Shaping an antibody Fv against a Chitinolyticbacter BspC domain-containing protein

An arginine projects from a helix of the target, with an aspartate one turn before it and a glutamate one turn after. The target is a BspC domain-containing protein from Chitinolyticbacter, possibly one domain of it, and the binder is an antibody Fv. All structures and binding outcomes here come from a prediction model, and none is measured.

Target sequence: MNRLLLPLLLAAPLLASAAEAPQAVSADVIRCYERLLERVPKRTPYSSILASESQLAAGQVERQRSAFSSRISQPVDARVIIRGTGWRERTEVPLWLKCGLNNGQIVTWEVEKRVSQNPS

Starting design: VH: QVQLQESGPGLVAPSQSLSITCTVSGFSLKNTIMNWVRQPPGKGLEWLGMILAGGLAFYNSALKSRLSISKDNSKSQVFLKMNSLHTDDTARYYCARAISGSLSYWGQGTTLTVSS VL: DIVLTQSPASLSASVGETVTITCRASGNIYSYLAWYQQKQGKSPQLLVYSASSLADGVPSRFSGSGSGTQYSLKINSLQPEDFGSYYCQHSYYAPITFGGGTKLEIK

The predicted pose of the binder on its target:
């Protein structure tokens, strides 16, 4: 009855799998999401959009001069990309929520159905 | 004219819950990010959380499990709830309106004392 | 979470002197930094937003500067009404945090 190794094995796995803390959400991601909450129902077939806190924390800010998207040639100095969903005709649709920035200001935006690993 | 007014219970026993209401006027709560900040006696400012215009809330990391922020746009009210109070929660509690991330308008604050 | 290290924690100065308070962020906050003044018994008041922009009604003897992780508040020619506590605050990331504060006292 002298097995000192069993208690150590049970404790170590719990410590090694410590819960991943949520990453911080940037102001650019927040501003983009709030703009799209307001604009998407007014300008698109989607009645609403949603992104979870974890999806907002995973939102990307690509800081590079480029055209905004394959459909919108507006030059931007940053692009915000958020995984989310939209509601259309009683169906939840996976979306890319996208904003183009110049000098920290939103100059264009788009929602795009997620059919690939990366937005266009 | 922008106005913010906090109201709360004043004195609460340990282990109980706090509810504080911020009543606002002079702007639309629907389009505004609202923040809660506290200050223990003789100490610095501590951010508690914020609620975005769309209703999503973010919280102080150390306090997140005990905090809830909500609002009622039609009543122009923002609510702070904190559970499992202890004496270290004794502080002056402020609501504040953010403009571009800066807290441009502050209420006068309301004092909470947590004491047996 | 971004940590703001504010220095000095306290400072004594005479009317007419120039003082500088610093705020160092643990990561880039992209000039999303504000400065607040708090007089004893009062609510905080915004002095500077976006690192260097003065809020309405703030005297021009106040100035903010910095970028990236290093920021400063400078007060030229101190007046009697400038004594009190000063706080920096970042807002590029949620959660938001404040610096520890600087108490500015009359010498």
């Amino acid at each position: 009855m002298n097995r000192l190794l069993l208690p150590l094995l049970l404790a170590a796995p719990l410590l090694a799998s410590a819960a991943e803390a949520p990453q911080a959400v940037s102001a650019d991601v927040i501003r983009c999401y709030e703009r799209l909450l307001e604009r998407v129902p007014k300008r698109t077939p989607y009645s609403s959009i949603l992104a979870s806190e974890s999806q907002l924390a995973a939102g990307q800010v690509e800081r590079q001069r480029s055209a905004f998207s394959s459909r919108i040639s507006q030059p931007v100095d940053a692009r915000v990309i958020i995984r989310g969903t939209g509601w259309r005709e009683r169906t939840e649709v996976p979306l890319w929520l996208k904003c183009g920035l110049n000098n920290g200001q939103i100059v264009t935006w788009e929602v795009e159905k997620r059919v690939s690993q990366n937005p266009s | 004219q922008v106005q913010l007014q906090e109201s709360g219970p004043g004195l609460v026993a340990p282990s109980q819950s706090l509810s504080i209401t911020c009543t606002v006027s002079g702007f639309s709560l629907k389009n505004t990010i609202m923040n809660w900040v506290r200050q223990p006696p003789g100490k610095g400012l501590e951010w508690l959380g914020m609620i975005l215009a769309g209703g999503l809330a973010f919280y102080n990391s150390a306090l997140k499990s005990r905090l809830s922020i909500s609002k009622d746009n039609s009543k122009s009210q923002v609510f702070l709830k904190m559970n499992s109070l202890h004496t270290d929660d004794t502080a002056r509690y402020y609501c504040a309106r953010a403009i571009s991330g800066s807290l441009s308008y502050w209420g006068q604050g309301t004092t909470l004392t947590v004491s047996s | 979470d971004i940590v703001l290290t504010q220095s000095p924690a306290s400072l004594s100065a005479s009317v007419g002197e120039t003082v500088t308070i610093t705020c160092r962020a643990s990561g880039n906050i992209y000039s999303y930094l504000a400065w607040y003044q708090q007089k004893q018994g009062k609510s905080p008041q915004l002095l500077v937003y976006s690192a260097s922009s003065l809020a309405d009604g703030v005297p021009s003897r106040f100035s903010g500067s910095g970028s990236g992780t290093q920021y400063s508040l400078k007060i030229n020619s101190l007046q009697p009404e400038d004594f009190g506590s000063y706080y920096c605050q970042h807002s590029y990331y949620a959660p938001i945090t404040f610096g520890g504060g600087t108490k500015l006292e009359i010498k």

Numbering is sequential along each chain. At the start, that arginine, target Arg31, hydrogen-bonds to light-chain Tyr32. The third light-chain loop pairs its backbone with target Val25 and Ala27, while the second heavy-chain loop meets target Ile30 and Glu34. This design is the first running best.

The first mutant, heavy-chain G54Q/F58L, is predicted to bind much more weakly. Gln54 rests against target Leu37 but lacks the glycine's backbone hydrogen bond to target Glu34. Phe58 covers target Val25 and Ile30, whereas the smaller leucine touches Val25 and Glu53. Heavy-chain Leu52 also leaves target Ile30, so uncovering this hydrophobic residue may be the cost, though neither swap is isolated.

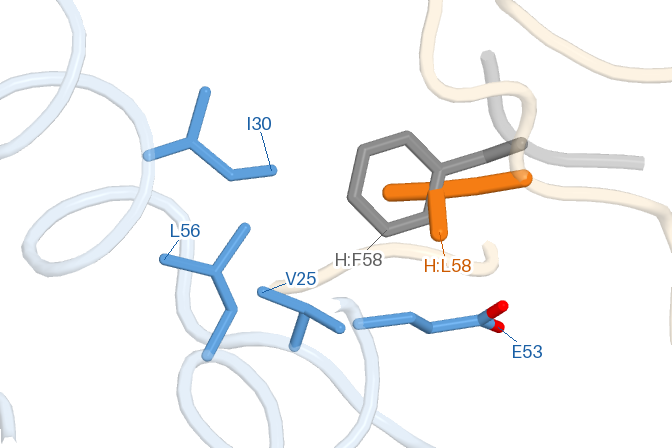
Heavy-chain F58L beside target Val25, Ile30, Glu53 and Leu56, with the old side chain gray, the new one orange and target residues blue. These views use one predicted model apiece and draw its polar contacts as dashes; the text goes by what most predictions agree on, which may be fewer bonds.

Combining heavy-chain G54R with light-chain Y93H/A94R gives a large predicted loss. In the running best, light-chain Tyr93 lies against target Ala24 and Ser26, and Ala94 pairs its backbone with target Val25. The model cannot place the mutant reliably, so there are no new contacts to read. A long, charged arginine may fit poorly beside that valine, but this is conjecture.

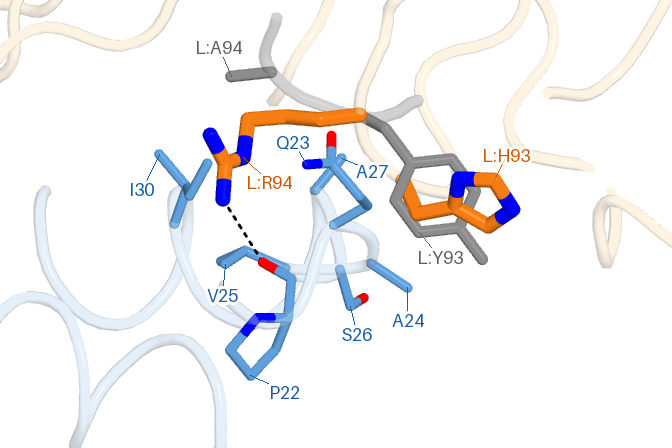
Light-chain Y93H/A94R beside target Pro22 through Ala27 and Ile30.

Heavy-chain L52V with light-chain Y32V/Y92M scores far below the running best. The swaps shorten the leucine lying on target Ile30 and Glu34, and remove the tyrosines that hydrogen-bond to target Arg31, Asp28 and Arg63. No dependable binding geometry emerges, and the blame cannot be divided.

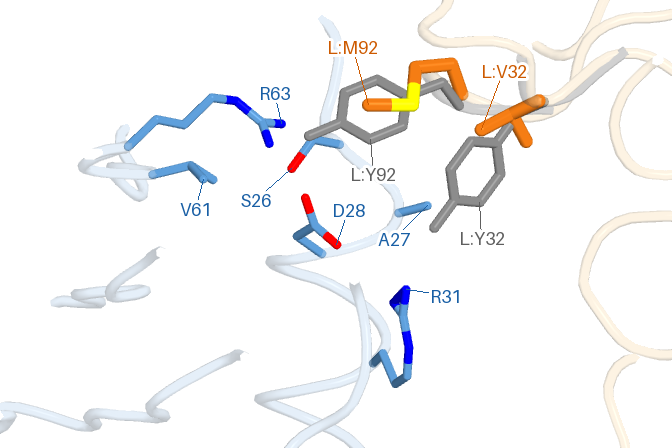
Light-chain Y32V/Y92M, laid onto the earlier design's pose, near target Ala27, Asp28, Arg31 and Arg63.

Heavy-chain L52Y with light-chain S91G/Y92W is predicted to impair binding severely. Larger aromatics replace two residues already seated against the target, and glycine replaces a serine that grazes target Ala27. Crowding or a looser loop could be responsible, but the mutant's placement is too uncertain to tell.

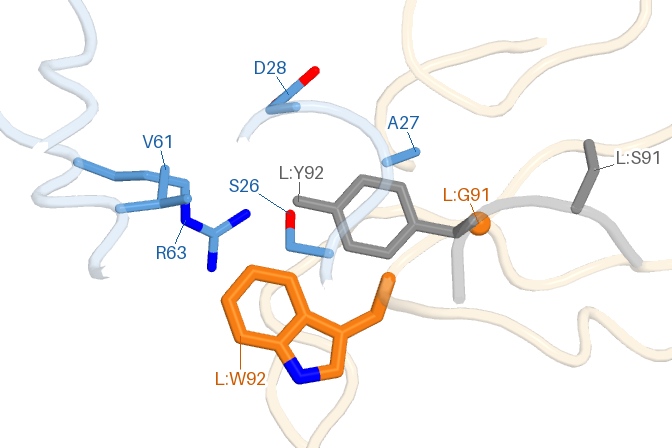
Light-chain S91G/Y92W near target Ser26, Ala27, Asp28 and Arg63.

Light-chain Y32E/A94L brings a predicted gain and becomes the running best. Glu32 replaces the tyrosine's hydrogen bond to target Arg31 with a salt bridge. Leu94 keeps the backbone bond to target Val25 and adds nonpolar contact with Val25 and Ile30. Each swap appears to suit its surroundings, one by opposite charge and one by hydrophobic packing, although their shares are not separated here.

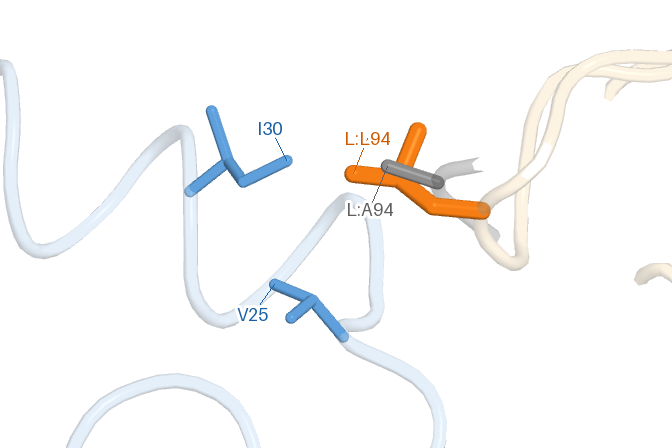
Light-chain A94L beside target Val25 and Ile30.

Heavy-chain G101L is predicted to bind more tightly, and it too is carried forward. The glycine, in the third heavy-chain loop, has no lasting contact with the target, whereas leucine reaches target Ala27. Neighbouring heavy-chain Ser100 also gains hydrogen bonds to target Arg31. The leucine probably fills a gap and steadies the loop, which would explain how a nonpolar swap helps a polar contact next door.

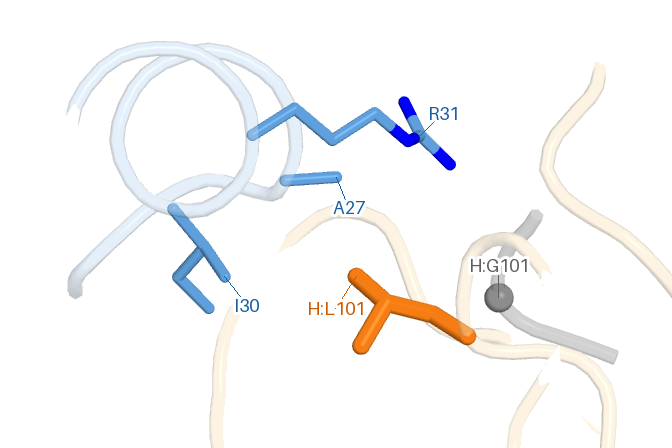
Heavy-chain G101L among target Ala27, Ile30 and Arg31.

Light-chain Y92G/L94A scores about level with the running best, which stays unchanged. Tyr92's packing along target Ser26 to Asp28 disappears, as do its hydrogen bonds to target Asp28 and Arg63 and the packing of light-chain Leu94. Both backbone bonds, to target Ala27 and Val25, survive. This suggests that the loop grips mainly through its backbone, although opposing effects of the two swaps could also cancel.

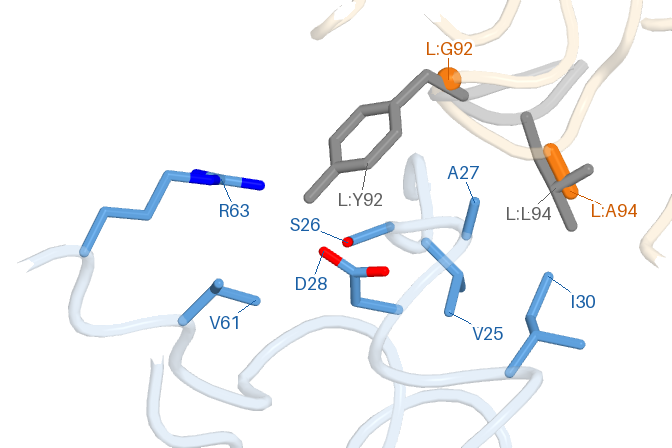
Light-chain Y92G/L94A beside target Val25 through Asp28, Ile30 and Arg63.

With light-chain Y30R, the Fv is less likely to bind, by the model. Tyr30, in the first light-chain loop, lies against target Arg63. The new arginine still touches it but brings two positive charges together, which is probably unfavorable. Light-chain Tyr92 also loses contacts with target Ser26, Ala27 and Asp28.

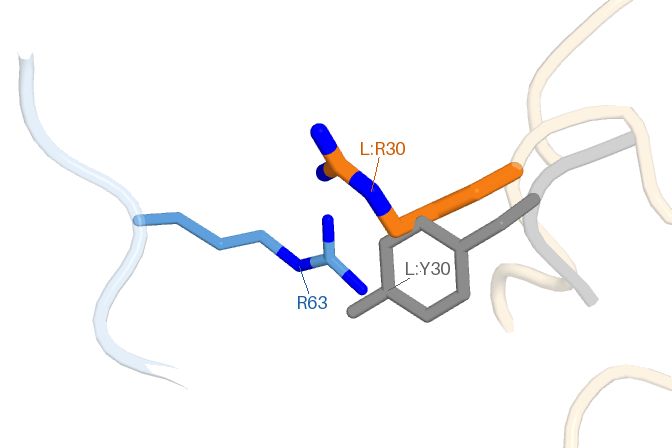
Light-chain Y30R beside target Arg63.

Light-chain E32G gives a predicted loss. The salt bridge to target Arg31 vanishes, and so do the hydrogen bonds from heavy-chain Ser100 to the same arginine. This single swap supports a real role for the glutamate, which may hold the arginine where the other chain can reach it.

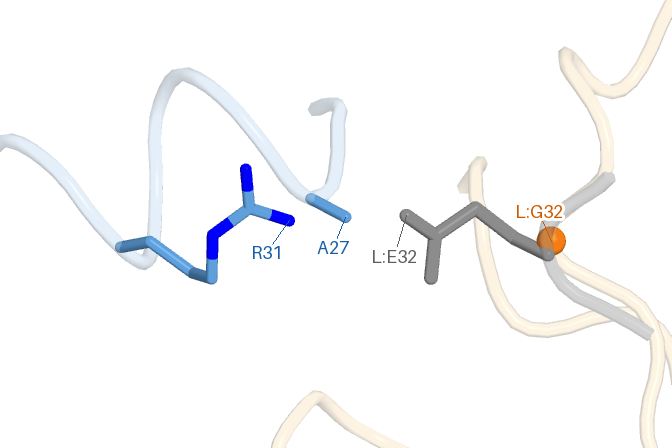
Light-chain E32G near target Ala27 and Arg31.

Light-chain S91D is predicted to bind far more weakly. The serine only brushes target Ala27, yet with aspartate the model finds no convincing complex, so contacts do not explain the result. Perhaps the site is too confined for a carboxylate, especially with light-chain Glu32 already engaging target Arg31. A nearby arginine does not guarantee that an acid will help.

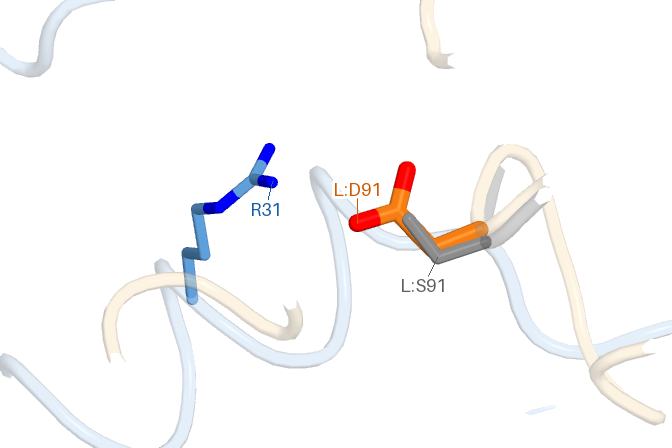
Light-chain S91D, laid onto the earlier design's pose, near target Arg31.

Heavy-chain L56V with light-chain Y93T scores far below the running best. Heavy-chain Val56 makes fuller contact with target Glu53 and Leu56 than the leucine does. Light-chain Thr93 keeps target Ala24 but loses Ser26, and light-chain Tyr30 parts from target Arg63. Both new residues branch close to the backbone and might distort their loops, but either could be responsible.

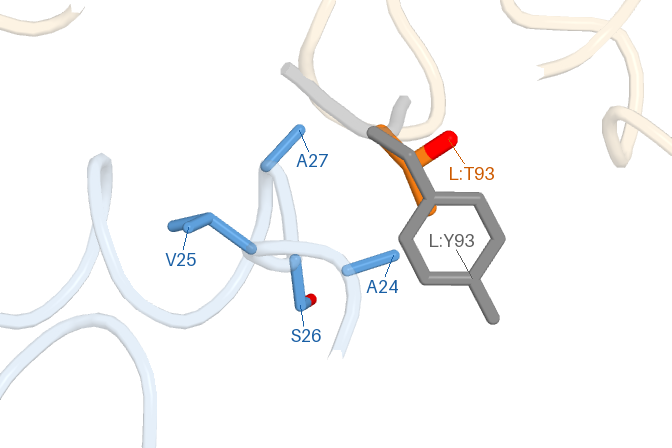
Light-chain Y93T beside target Ala24 through Ala27.

Heavy-chain A53L/L101I with light-chain Y30E produces a large predicted loss. Heavy-chain Leu53 keeps the backbone bond to target Glu34 and adds packing there, while Ile101 touches target Ile30 in place of Ala27. Light-chain Glu30 forms no stable contact, despite the opposite charge of target Arg63. Losing the tyrosine is one plausible cause among the three swaps.

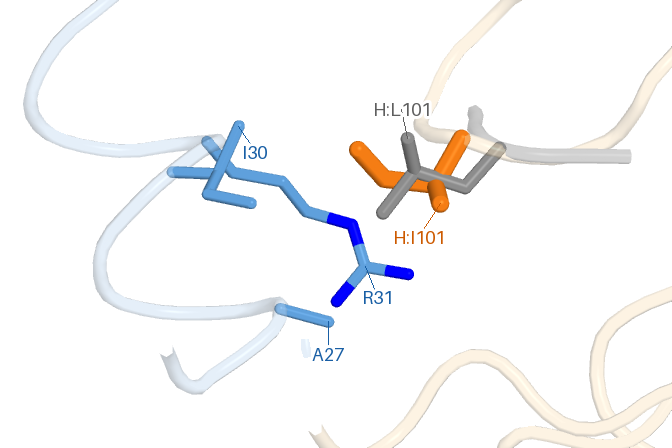
Heavy-chain L101I among target Ala27, Ile30 and Arg31.

Light-chain Y30D alone is predicted to impair binding greatly. Aspartate hardly reaches target Arg63 and makes no salt bridge, and light-chain Tyr92 again loses contacts. Since replacements of either charge fare poorly, the likely requirement is the tyrosine's broad ring lying against the arginine.

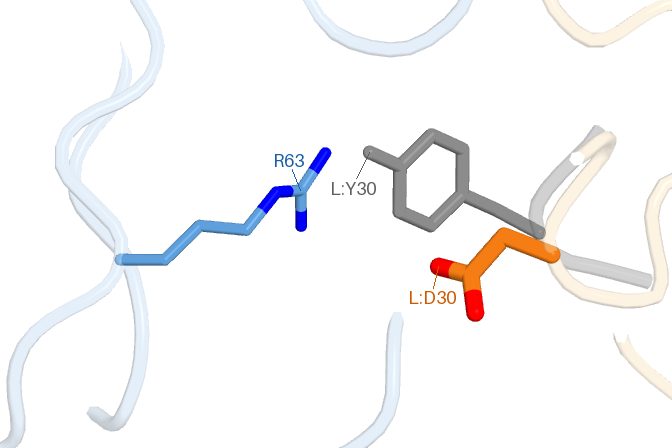
Light-chain Y30D beside target Arg63, with the old binder laid onto the new pose.

Heavy-chain A53S/G54D with light-chain Y93E is predicted to improve binding and becomes the running best. Heavy-chain Ser53 keeps the backbone bond to target Glu34 and adds a side-chain hydrogen bond. Asp54 trades the glycine's backbone bond for a hydrogen bond to target Tyr33 and packing against Tyr33 and Leu37. Light-chain Glu93 retains only target Ala24, while light-chain Ser91 gains hydrogen bonds to target Arg31. The new polar contacts plausibly drive the gain, though no swap is isolated. Light-chain Tyr92 sheds the same contacts as in the Tyr30 mutants, so their loss alone is unlikely to explain those results.

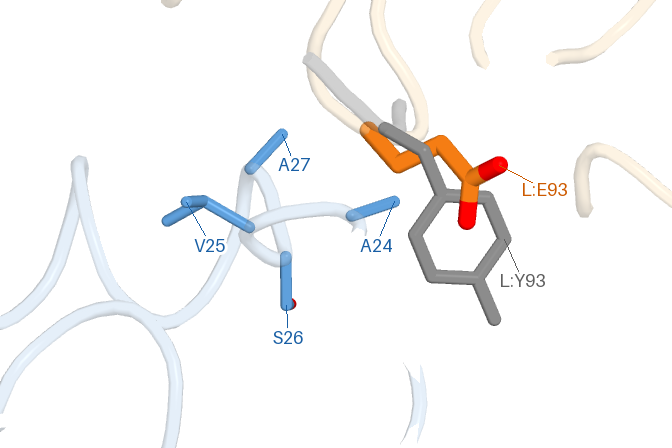
Light-chain Y93E beside target Ala24 through Ala27.

This mutant is the best overall, carrying heavy-chain A53S/G54D/G101L and light-chain Y32E/Y93E/A94L. It scores far above the starting design, and its interface is modelled with confidence.

Final design: VH: QVQLQESGPGLVAPSQSLSITCTVSGFSLKNTIMNWVRQPPGKGLEWLGMILSDGLAFYNSALKSRLSISKDNSKSQVFLKMNSLHTDDTARYYCARAISLSLSYWGQGTTLTVSS VL: DIVLTQSPASLSASVGETVTITCRASGNIYSELAWYQQKQGKSPQLLVYSASSLADGVPSRFSGSGSGTQYSLKINSLQPEDFGSYYCQHSYELPITFGGGTKLEIK

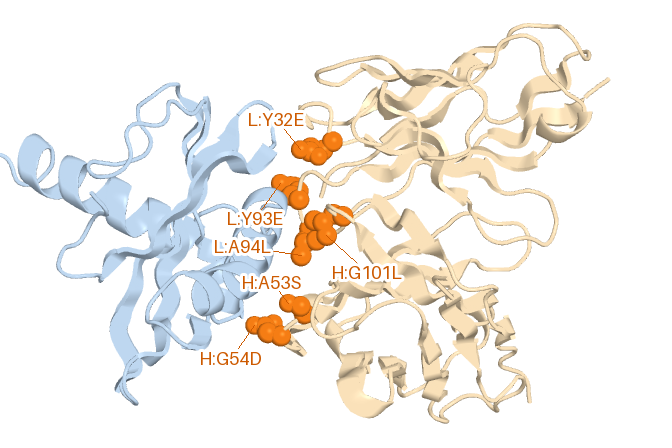
The final complex, with the target pale blue, the binder pale orange and side chains that differ from the start as orange spheres.

The predictions favor a binder that surrounds target Arg31 with a glutamate at light-chain 32 and small, neutral hydrogen-bonding residues at light-chain 91 and heavy-chain 100. They favor hydrophobic cover over target Val25, Ala27 and Ile30, supplied by heavy-chain Leu52, Phe58 and Leu101, of which only Leu101 is tested alone. Light-chain 92 and 94 seem to matter chiefly for backbone pairing. Short polar side chains at heavy-chain 53 and 54 appear to suit target Glu34 and Tyr33, and heavy-chain Lys64 keeps an untested salt bridge to target Glu53.

At target Arg63, the predictions prefer the aromatic ring of light-chain Tyr30 to either charge. They also argue against stripping the side chain from light-chain 32, placing aspartate at light-chain 91 and, less certainly, disturbing the hydrophobic cover over target Ile30.